The starting design is a 71-residue minibinder that lays its first and third helices against a largely helical face of its target, a barstar family protein from Gammaproteobacteria.

Target sequence: MNKYTIDCVDFETELDFWNGYLAIVEPDGSEFFGKNLDAFWDALSAGGPGYPGDESSVIEVVNTETIRRFRDGNFYRALIKVAEDLNSEPFSSVRLVIR

Starting design: NLNLSSDEVQLEGMELVGEGVEKIREAVAAGASPEEIEKIFQDYLKELEEIGASETQKANFERRYLKILAQ

Modelled complex:
Amino acid sequence: MNKYTIDCVDFETELDFWNGYLAIVEPDGSEFFGKNLDAFWDALSAGGPGYPGDESSVIEVVNTETIRRFRDGNFYRALIKVAEDLNSEPFSSVRLVIR
Amino acid sequence: NLNLSSDEVQLEGMELVGEGVEKIREAVAAGASPEEIEKIFQDYLKELEEIGASETQKANFERRYLKILAQ
């Protein structure tokens, strides 16, 4: 099982989040990853471009105060929804933990 | 036609996909016929289209549906 930590402390934009994910996880298909929440959700829940790979993964997102302001909170709400969708999947190999 | 914002569609689309996947999984576990299971898929896909769901959201739902059928 792989454990990844995305530290959001210095993130100023949504793009910082996507580049942080790509740098930490180095996922398959990174060059085709759409760098948006739909693409992230698709990668983690359905194996789209940017999926973490064949081993089980836990992706922990920390220091989220910085990203909570993106799109008037809608970025963070969607990120929480992605985490909830993954938790509801009994066979999911990926978990997203938002702190 | 619904005129939801992109932020609203993002949240509602993920919620609908999650609901649809769960209903399909439950129907499979209950021994529903392939026709009954496909109807669940088509009904939720129609709801996704009505709210203006992205092509990514619809593709995600379809891939997860097909994965359940392959199990």

All structures and binding effects here come from computation, not experiment.

On the binder's first helix, Gln10, Leu11, Met14 and Val17 cover a mostly nonpolar target patch that includes Leu37, Trp41, Ala78 and Val82. On either side, binder Asp7 and Arg25 form salt bridges with target Arg71 and Glu89, respectively. The third helix is more polar, with Thr56, Asn60, Arg63 and Arg64 facing the target's acidic Asp38, Asp42, Asp85 and Glu89.

Each new design mutates the template, meaning the best binder so far, which at first is the starting design.

The first design puts glycine in place of Asp7 and valine in place of Leu11. Asp7 bonds with target Arg71 and Asn74, while Leu11 rests against target Arg77 and Ala78. Is this variant predicted to be a poorer binder than the template?

Result: Yes, a poorer binder. Gly7 only grazes target Arg71, and Val11 meets target Ala78 and Lys81 but not Arg77. The lost salt bridge and the lower helix preference of both new residues may contribute.

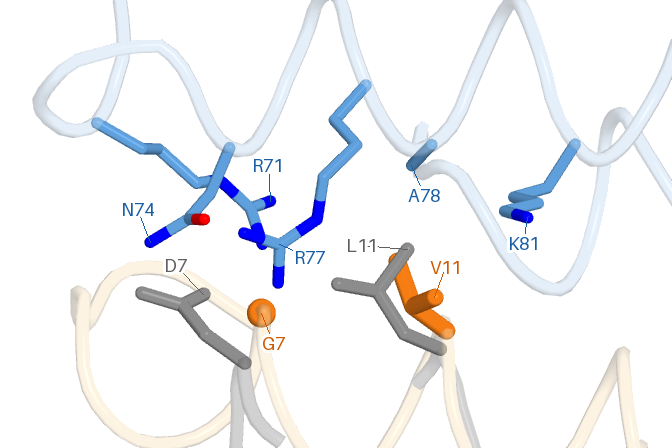
Glycine in place of Asp7 and valine in place of Leu11, with old side chains gray, new ones orange, and target Arg71, Asn74, Arg77 and Ala78 blue. In every panel, a dashed line is a polar contact in that particular model; some don't hold up in repeat predictions, and the text doesn't count them.

On the third helix, Arg64 touches target Ala46 and forms salt bridges with target Asp85 and Glu89. Does serine in place of Arg64 strengthen binding?

Result: No, predicted binding gets much weaker. The binder can no longer be placed reliably on the target. A short, neutral serine presumably cannot stand in for a long, positive side chain that engages both acids.

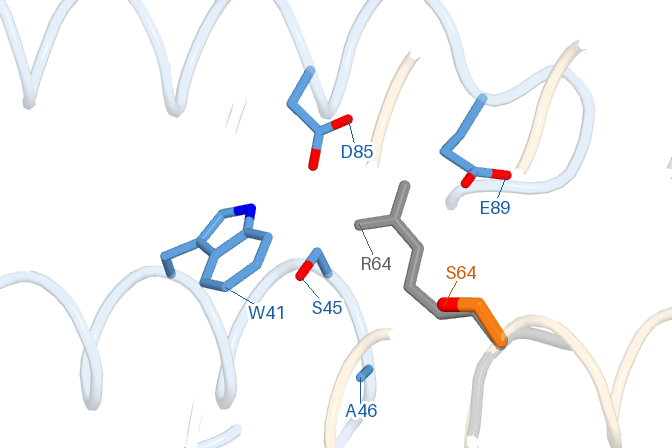
Serine in place of Arg64, overlaid on the template's pose, near target Ala46, Asp85 and Glu89.

On the first helix, Glu15 makes only glancing contact with target Lys81. Would leucine in place of Glu15 tighten or loosen the grip?

Result: Loosen it, in the prediction. Leu15 finds no lasting partner, and binder Gln10 and Met14 lose contact with target Ala78 and Lys81, respectively. A negative charge near that lysine may help seat the helix.

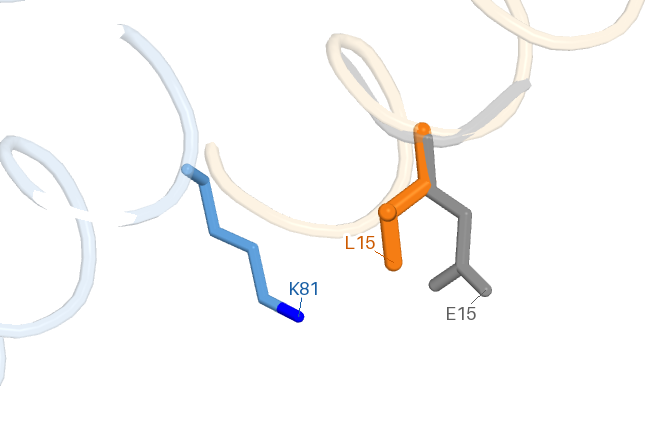
Leucine in place of Glu15, with target Lys81.

Now take lysine in place of Gly18 and glutamine in place of Thr56. Gly18, on the first helix, just brushes target Asp85, and Thr56 lies against target Asp38 and Asp42. Would you keep this variant or drop it?

Result: Drop it; modelled binding suffers badly. Lys18 hardly reaches target Asp85 here. Gln56 adds contact with target Ala39 and a hydrogen bond to target Asp42, but binder Gln10, Leu11 and Met14 all lose some packing. Local gains may come at the first helix's expense, though neither mutation can be singled out.

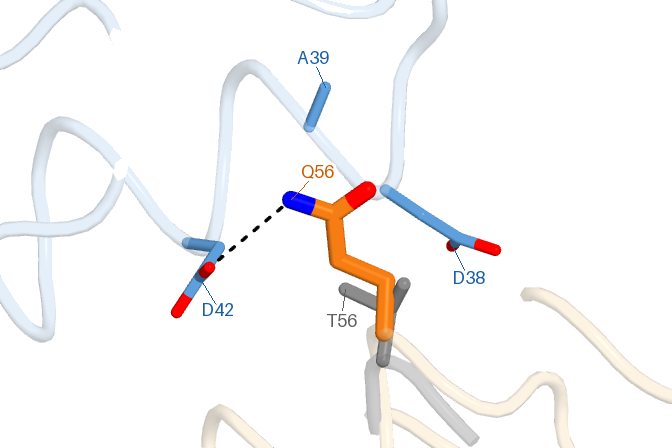
Glutamine in place of Thr56, with target Asp38, Ala39 and Asp42.

Another design has threonine in place of Asp7 and asparagine in place of Gln10. Both original residues bond with target Arg71; Asp7 also meets target Asn74, and Gln10 target Leu37 and Ala78. Is it worth synthesizing if the goal is tighter binding?

Result: No, it is predicted to bind worse. Thr7 holds no stable contact, and Asn10 only skims target Asp38. Neither bonds with target Arg71, which probably loosens this end of the helix.

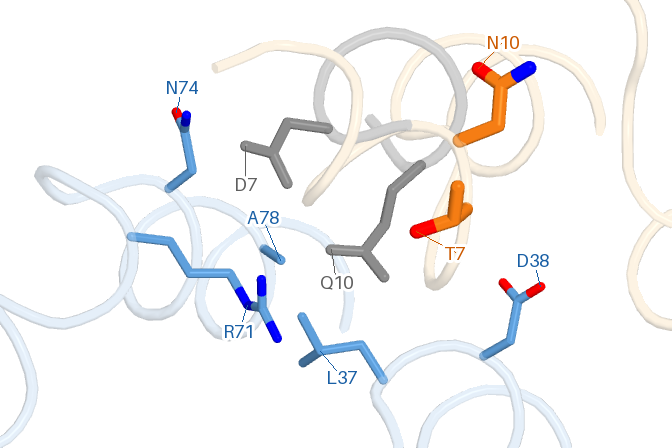
Threonine in place of Asp7 and asparagine in place of Gln10, with target Leu37, Asp38, Arg71 and Asn74.

Assume phenylalanine in place of Met14 and alanine in place of Gly20, both on the first helix. Met14 sits among target Trp41, Ala78, Lys81 and Val82, while Gly20 has no regular target partner. Is binding predicted to drop?

Result: No, it is predicted to rise, and this design becomes the template. Phe14 keeps the methionine's partners and adds target Asp38, to which binder Gln10 now hydrogen-bonds. The rigid ring plausibly fills the nonpolar patch better. Ala20 stays off the target but could steady the helix, so the credit cannot be divided.

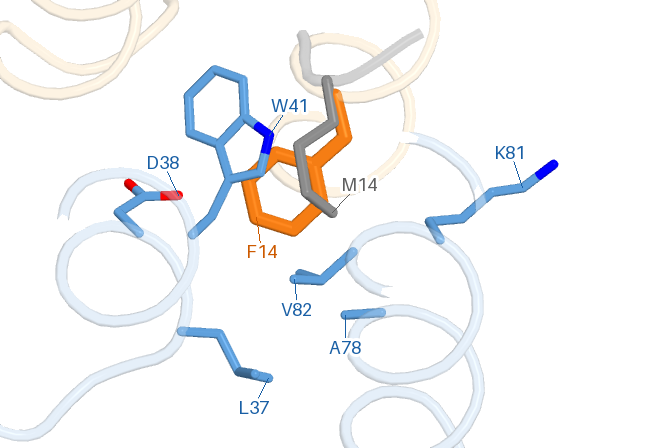
Phenylalanine in place of Met14, with target Asp38, Trp41, Ala78, Lys81 and Val82.

With Gln10 hydrogen-bonded to target Asp38, is a variant with tyrosine in place of Gln10 a poorer binder than the template?

Result: Yes, it is predicted to be far poorer. No dependable binding arrangement emerges. The bulky ring may not fit where the slimmer, flexible glutamine makes its bond.

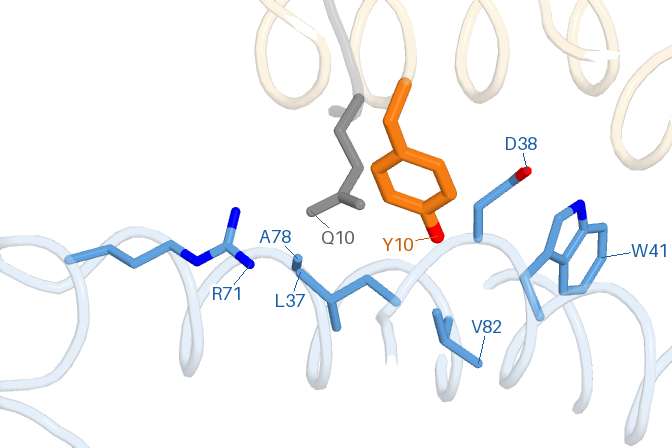
Tyrosine in place of Gln10, with target Leu37, Asp38, Trp41 and Arg71.

Farther along the first helix, Val21 grazes target Glu89, while Arg25 pairs with that glutamate and leans on Pro90 and Phe91 of the target. Does arginine in place of Val21, with valine in place of Arg25, strengthen binding?

Result: No, computed binding stays about the same, and the template is unchanged. Val25 lets go of the target, but Arg21 takes over the salt bridge to target Glu89. It seems the positive charge can come from either helical turn.

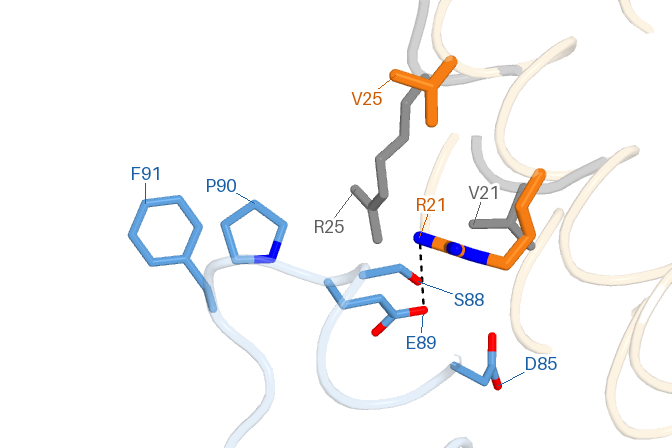
Arginine in place of Val21 and valine in place of Arg25, with target Glu89, Pro90 and Phe91.

Binder Asn60 touches target Trp41 and hydrogen-bonds to target Asp42 and Ser45, while Arg64 still meets target Ala46, Asp85 and Glu89. Would aspartate in place of Asn60, with tyrosine in place of Arg64, tighten or loosen the grip?

Result: Loosen it greatly, by prediction, leaving the binder's position uncertain. Adding a negative charge and removing a positive one both seem ill suited to this acidic surface.

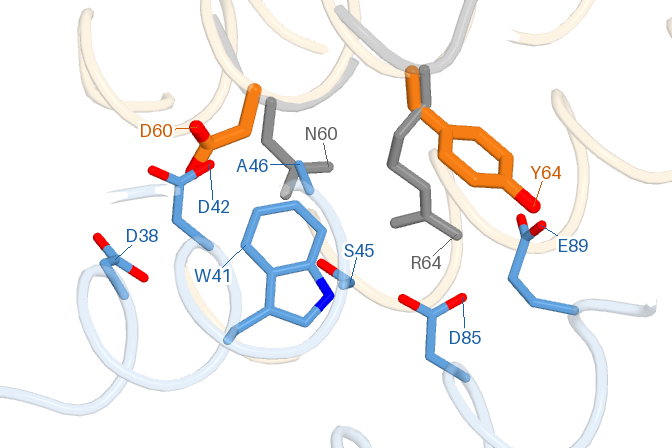
Aspartate in place of Asn60 and tyrosine in place of Arg64, overlaid on the template's pose, near target Asp42, Ser45, Asp85 and Glu89.

Consider leucine in place of Phe14 and glutamine in place of Arg25. The ring contacts target Asp38, Trp41, Ala78, Lys81 and Val82, and the arginine target Glu89, Pro90 and Phe91. Would you keep this variant or drop it?

Result: Drop it; predicted binding suffers greatly. Leu14 misses target Asp38 and Ala78, and Gln25 retains only target Pro90. Thinner packing and the missing salt bridge could each be responsible.

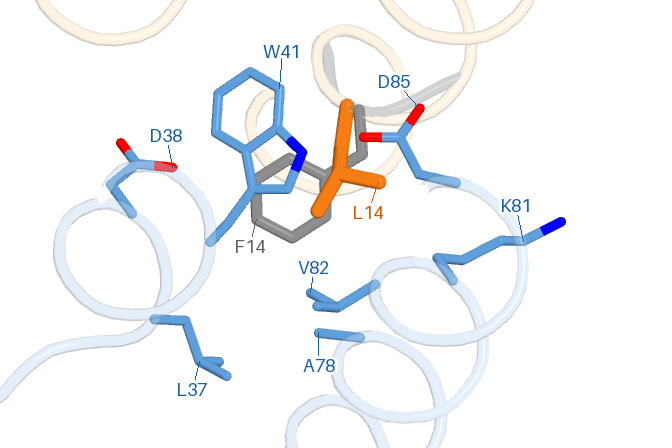
Leucine in place of Phe14, with target Asp38, Trp41, Ala78 and Val82.

The next design carries tryptophan in place of Phe14 and leucine in place of Gln71. Phe14 occupies the patch beside target Trp41, and Gln71, at the binder's tail, touches target Phe91. Is it worth synthesizing for tighter binding?

Result: No, it is expected to bind far worse. The modelled complex is too uncertain to show contacts. Tryptophan may be too large for the patch, although the tail mutation could also matter.

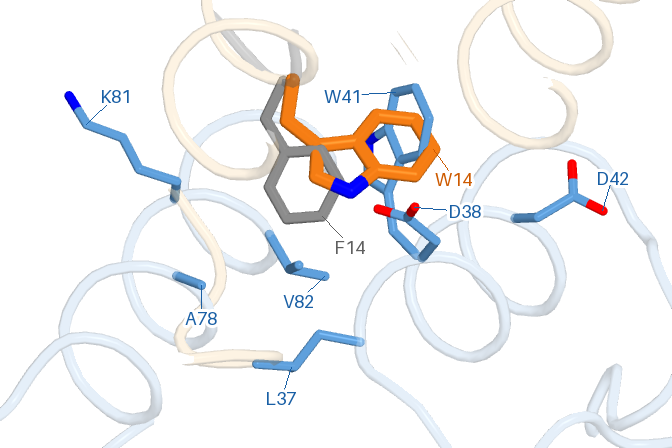
Tryptophan in place of Phe14, overlaid on the template's pose, near target Leu37, Trp41, Ala78 and Val82.

Assume glutamate in place of Leu11, which in this template lies against target Arg77, Ala78 and Lys81. Is binding predicted to drop?

Result: Yes, it is predicted to drop sharply, and the binder finds no clear seat. Although the positive neighbours look inviting for an acid, leucine probably serves by covering their hydrocarbon stems and the alanine, a job a charged group does poorly.

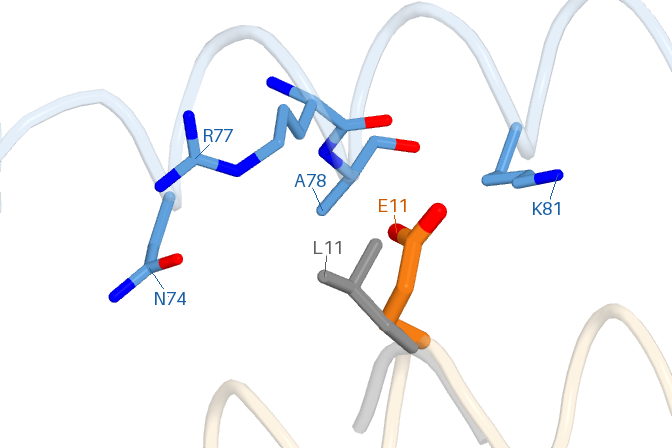
Glutamate in place of Leu11, overlaid on the template's pose, near target Arg77, Ala78 and Lys81.

Lysine in place of Gly18 now returns on its own. The glycine still scarcely meets target Asp85. Is this variant a poorer binder than the template?

Result: No, it is predicted to be a better binder, and it becomes the template. Lys18 stretches along target Glu84, Asp85 and Ser88. Added packing and a positive charge near acids probably help, even though binder Glu15 now lies near the like-charged target Glu84. This casts suspicion on Gln56 in the earlier pairing, but the template differs too.

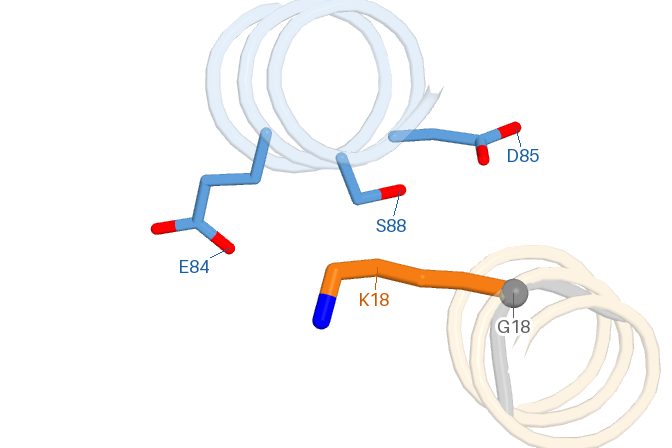
Lysine in place of Gly18, with target Glu84, Asp85 and Ser88.

Binder Phe14 now contacts target Leu37, Asp38, Trp41, Ala78, Lys81 and Val82, while Val21 remains at the fringe of target Glu89. Does tyrosine in place of Phe14, with arginine in place of Val21, strengthen binding?

Result: No, predicted binding gets much weaker, with no trustworthy placement. Burying tyrosine's hydroxyl in a nonpolar patch may be costly. Arg21, tolerated alongside Val25, here has binder Lys18 and Arg25 as neighbours, so crowded positive charge is another possibility.

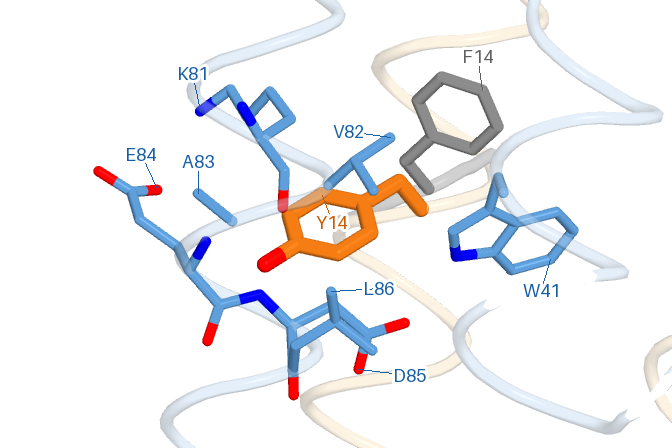
Tyrosine in place of Phe14, overlaid on the template's pose, near target Trp41, Lys81, Val82 and Asp85.

In this template, Gln10 touches target Leu37 and hydrogen-bonds to target Asp38 and Arg71. Would glutamate in place of Gln10 tighten or loosen the grip?

Result: Loosen it considerably, as computed. Glu10 gains a salt bridge with target Arg71 but puts its negative charge beside target Asp38, and binder Leu11 and Lys18 lose some contacts. Glutamine likely suits this spot because its amide can donate a hydrogen bond to the acid while accepting one from the arginine.

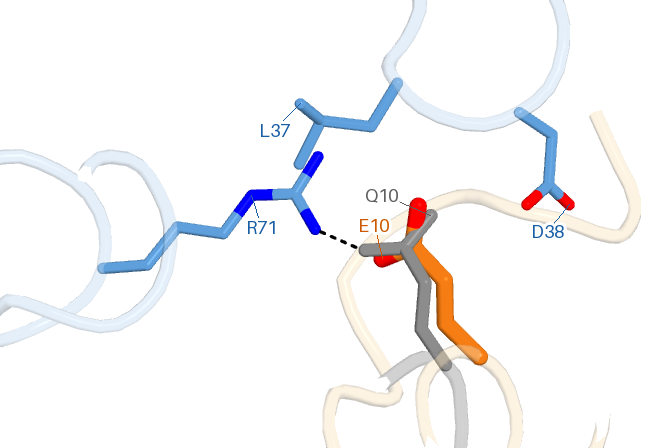
Glutamate in place of Gln10, with target Leu37, Asp38 and Arg71.

Take valine in place of Leu11, this time alone. The leucine rests on target Arg77 and Ala78. Would you keep the variant or drop it?

Result: Drop it; modelled binding suffers severely, and how the binder sits becomes unclear. Being nonpolar is apparently not enough, perhaps because valine has less reach and is less comfortable in a helix.

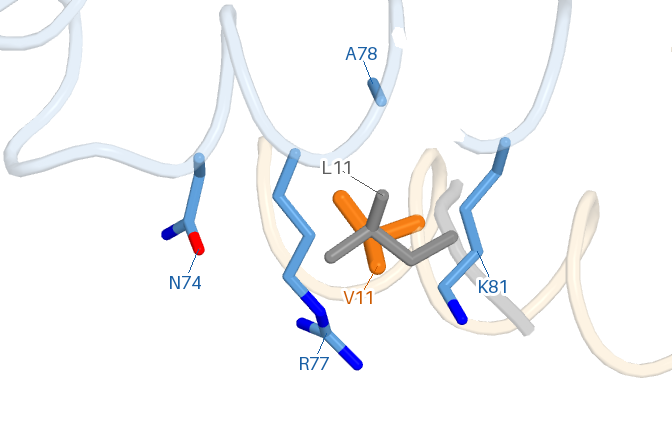
Valine in place of Leu11, with target Arg77, Ala78 and Lys81.

Another design combines threonine in place of Gln10 with tryptophan in place of Thr56. Gln10 engages target Leu37, Asp38 and Arg71, and Thr56 lies against target Asp38 and Asp42. Is it worth making if you want tighter binding?

Result: No, it is predicted to bind much worse and has no well-defined bound position. Threonine may be too short to bridge glutamine's partners, and tryptophan may crowd the acidic surface.

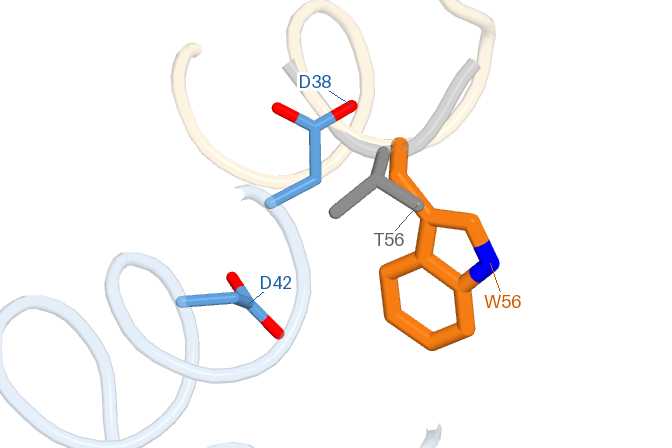
Tryptophan in place of Thr56, overlaid on the template's pose, near target Asp38 and Asp42.

Assume methionine in place of Phe14 and serine in place of Ala59. Phe14 spans the patch around target Trp41, while Ala59, on the third helix, has no consistent target contact. Is binding predicted to drop?

Result: Yes, it is predicted to drop steeply. Met14 reaches only target Trp41, Ala78 and Val82, and binder Lys18 loses target Glu84 and Ser88. Ser59 stays clear of the target. Losing the ring is a likely cause, though serine could also weaken its helix.

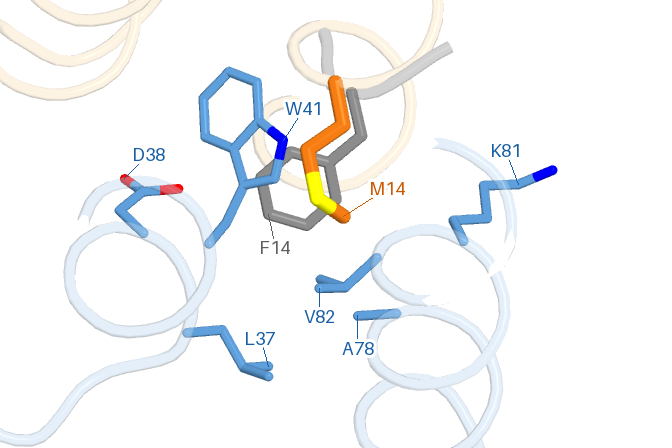
Methionine in place of Phe14, with target Leu37, Trp41, Ala78, Lys81 and Val82.

The best design overall carries phenylalanine in place of Met14, lysine in place of Gly18 and alanine in place of Gly20. It is predicted to bind far better than the starting design, with a confidently modelled interface.

Final design: NLNLSSDEVQLEGFELVKEAVEKIREAVAAGASPEEIEKIFQDYLKELEEIGASETQKANFERRYLKILAQ

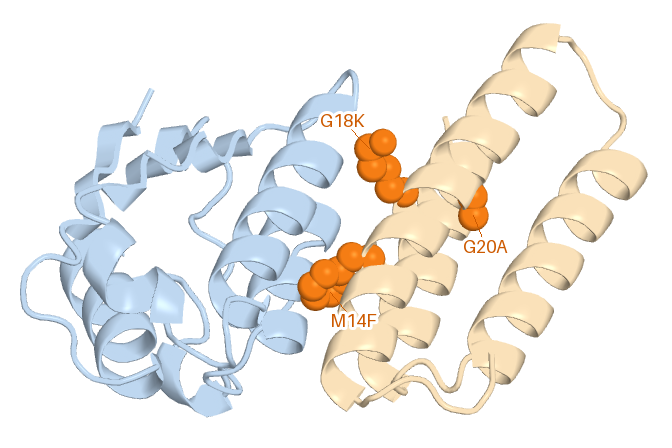
The whole final complex, with the target pale blue, the binder pale orange, and side chains that differ from the start as orange spheres.

Against this target, the predictions favor a nonpolar centre bordered by well-matched polar groups. At the centre they prefer phenylalanine at binder position 14, against target Trp41, Ala78 and Val82, and leucine at 11 over valine or glutamate. Designs with leucine, methionine, tyrosine or tryptophan at 14 fare worse, though each differs elsewhere too. Position 10 favors a neutral glutamine between target Asp38 and Arg71, with binder Asp7 also pairing with that arginine. Alanine at 20 may support the helix.

Along the target's acidic Glu84, Asp85 and Glu89, the predictions favor long, positive binder side chains: lysine at 18, arginine at 64, and arginine at 25 or alternatively 21. Opposite target Asp42, they favor keeping the binder's compact, neutral Thr56 and Asn60. They argue against negative charge beside target Asp38 or Asp42, extra bulk at binder positions 10, 14 and 56, and giving up a salt bridge without replacing it.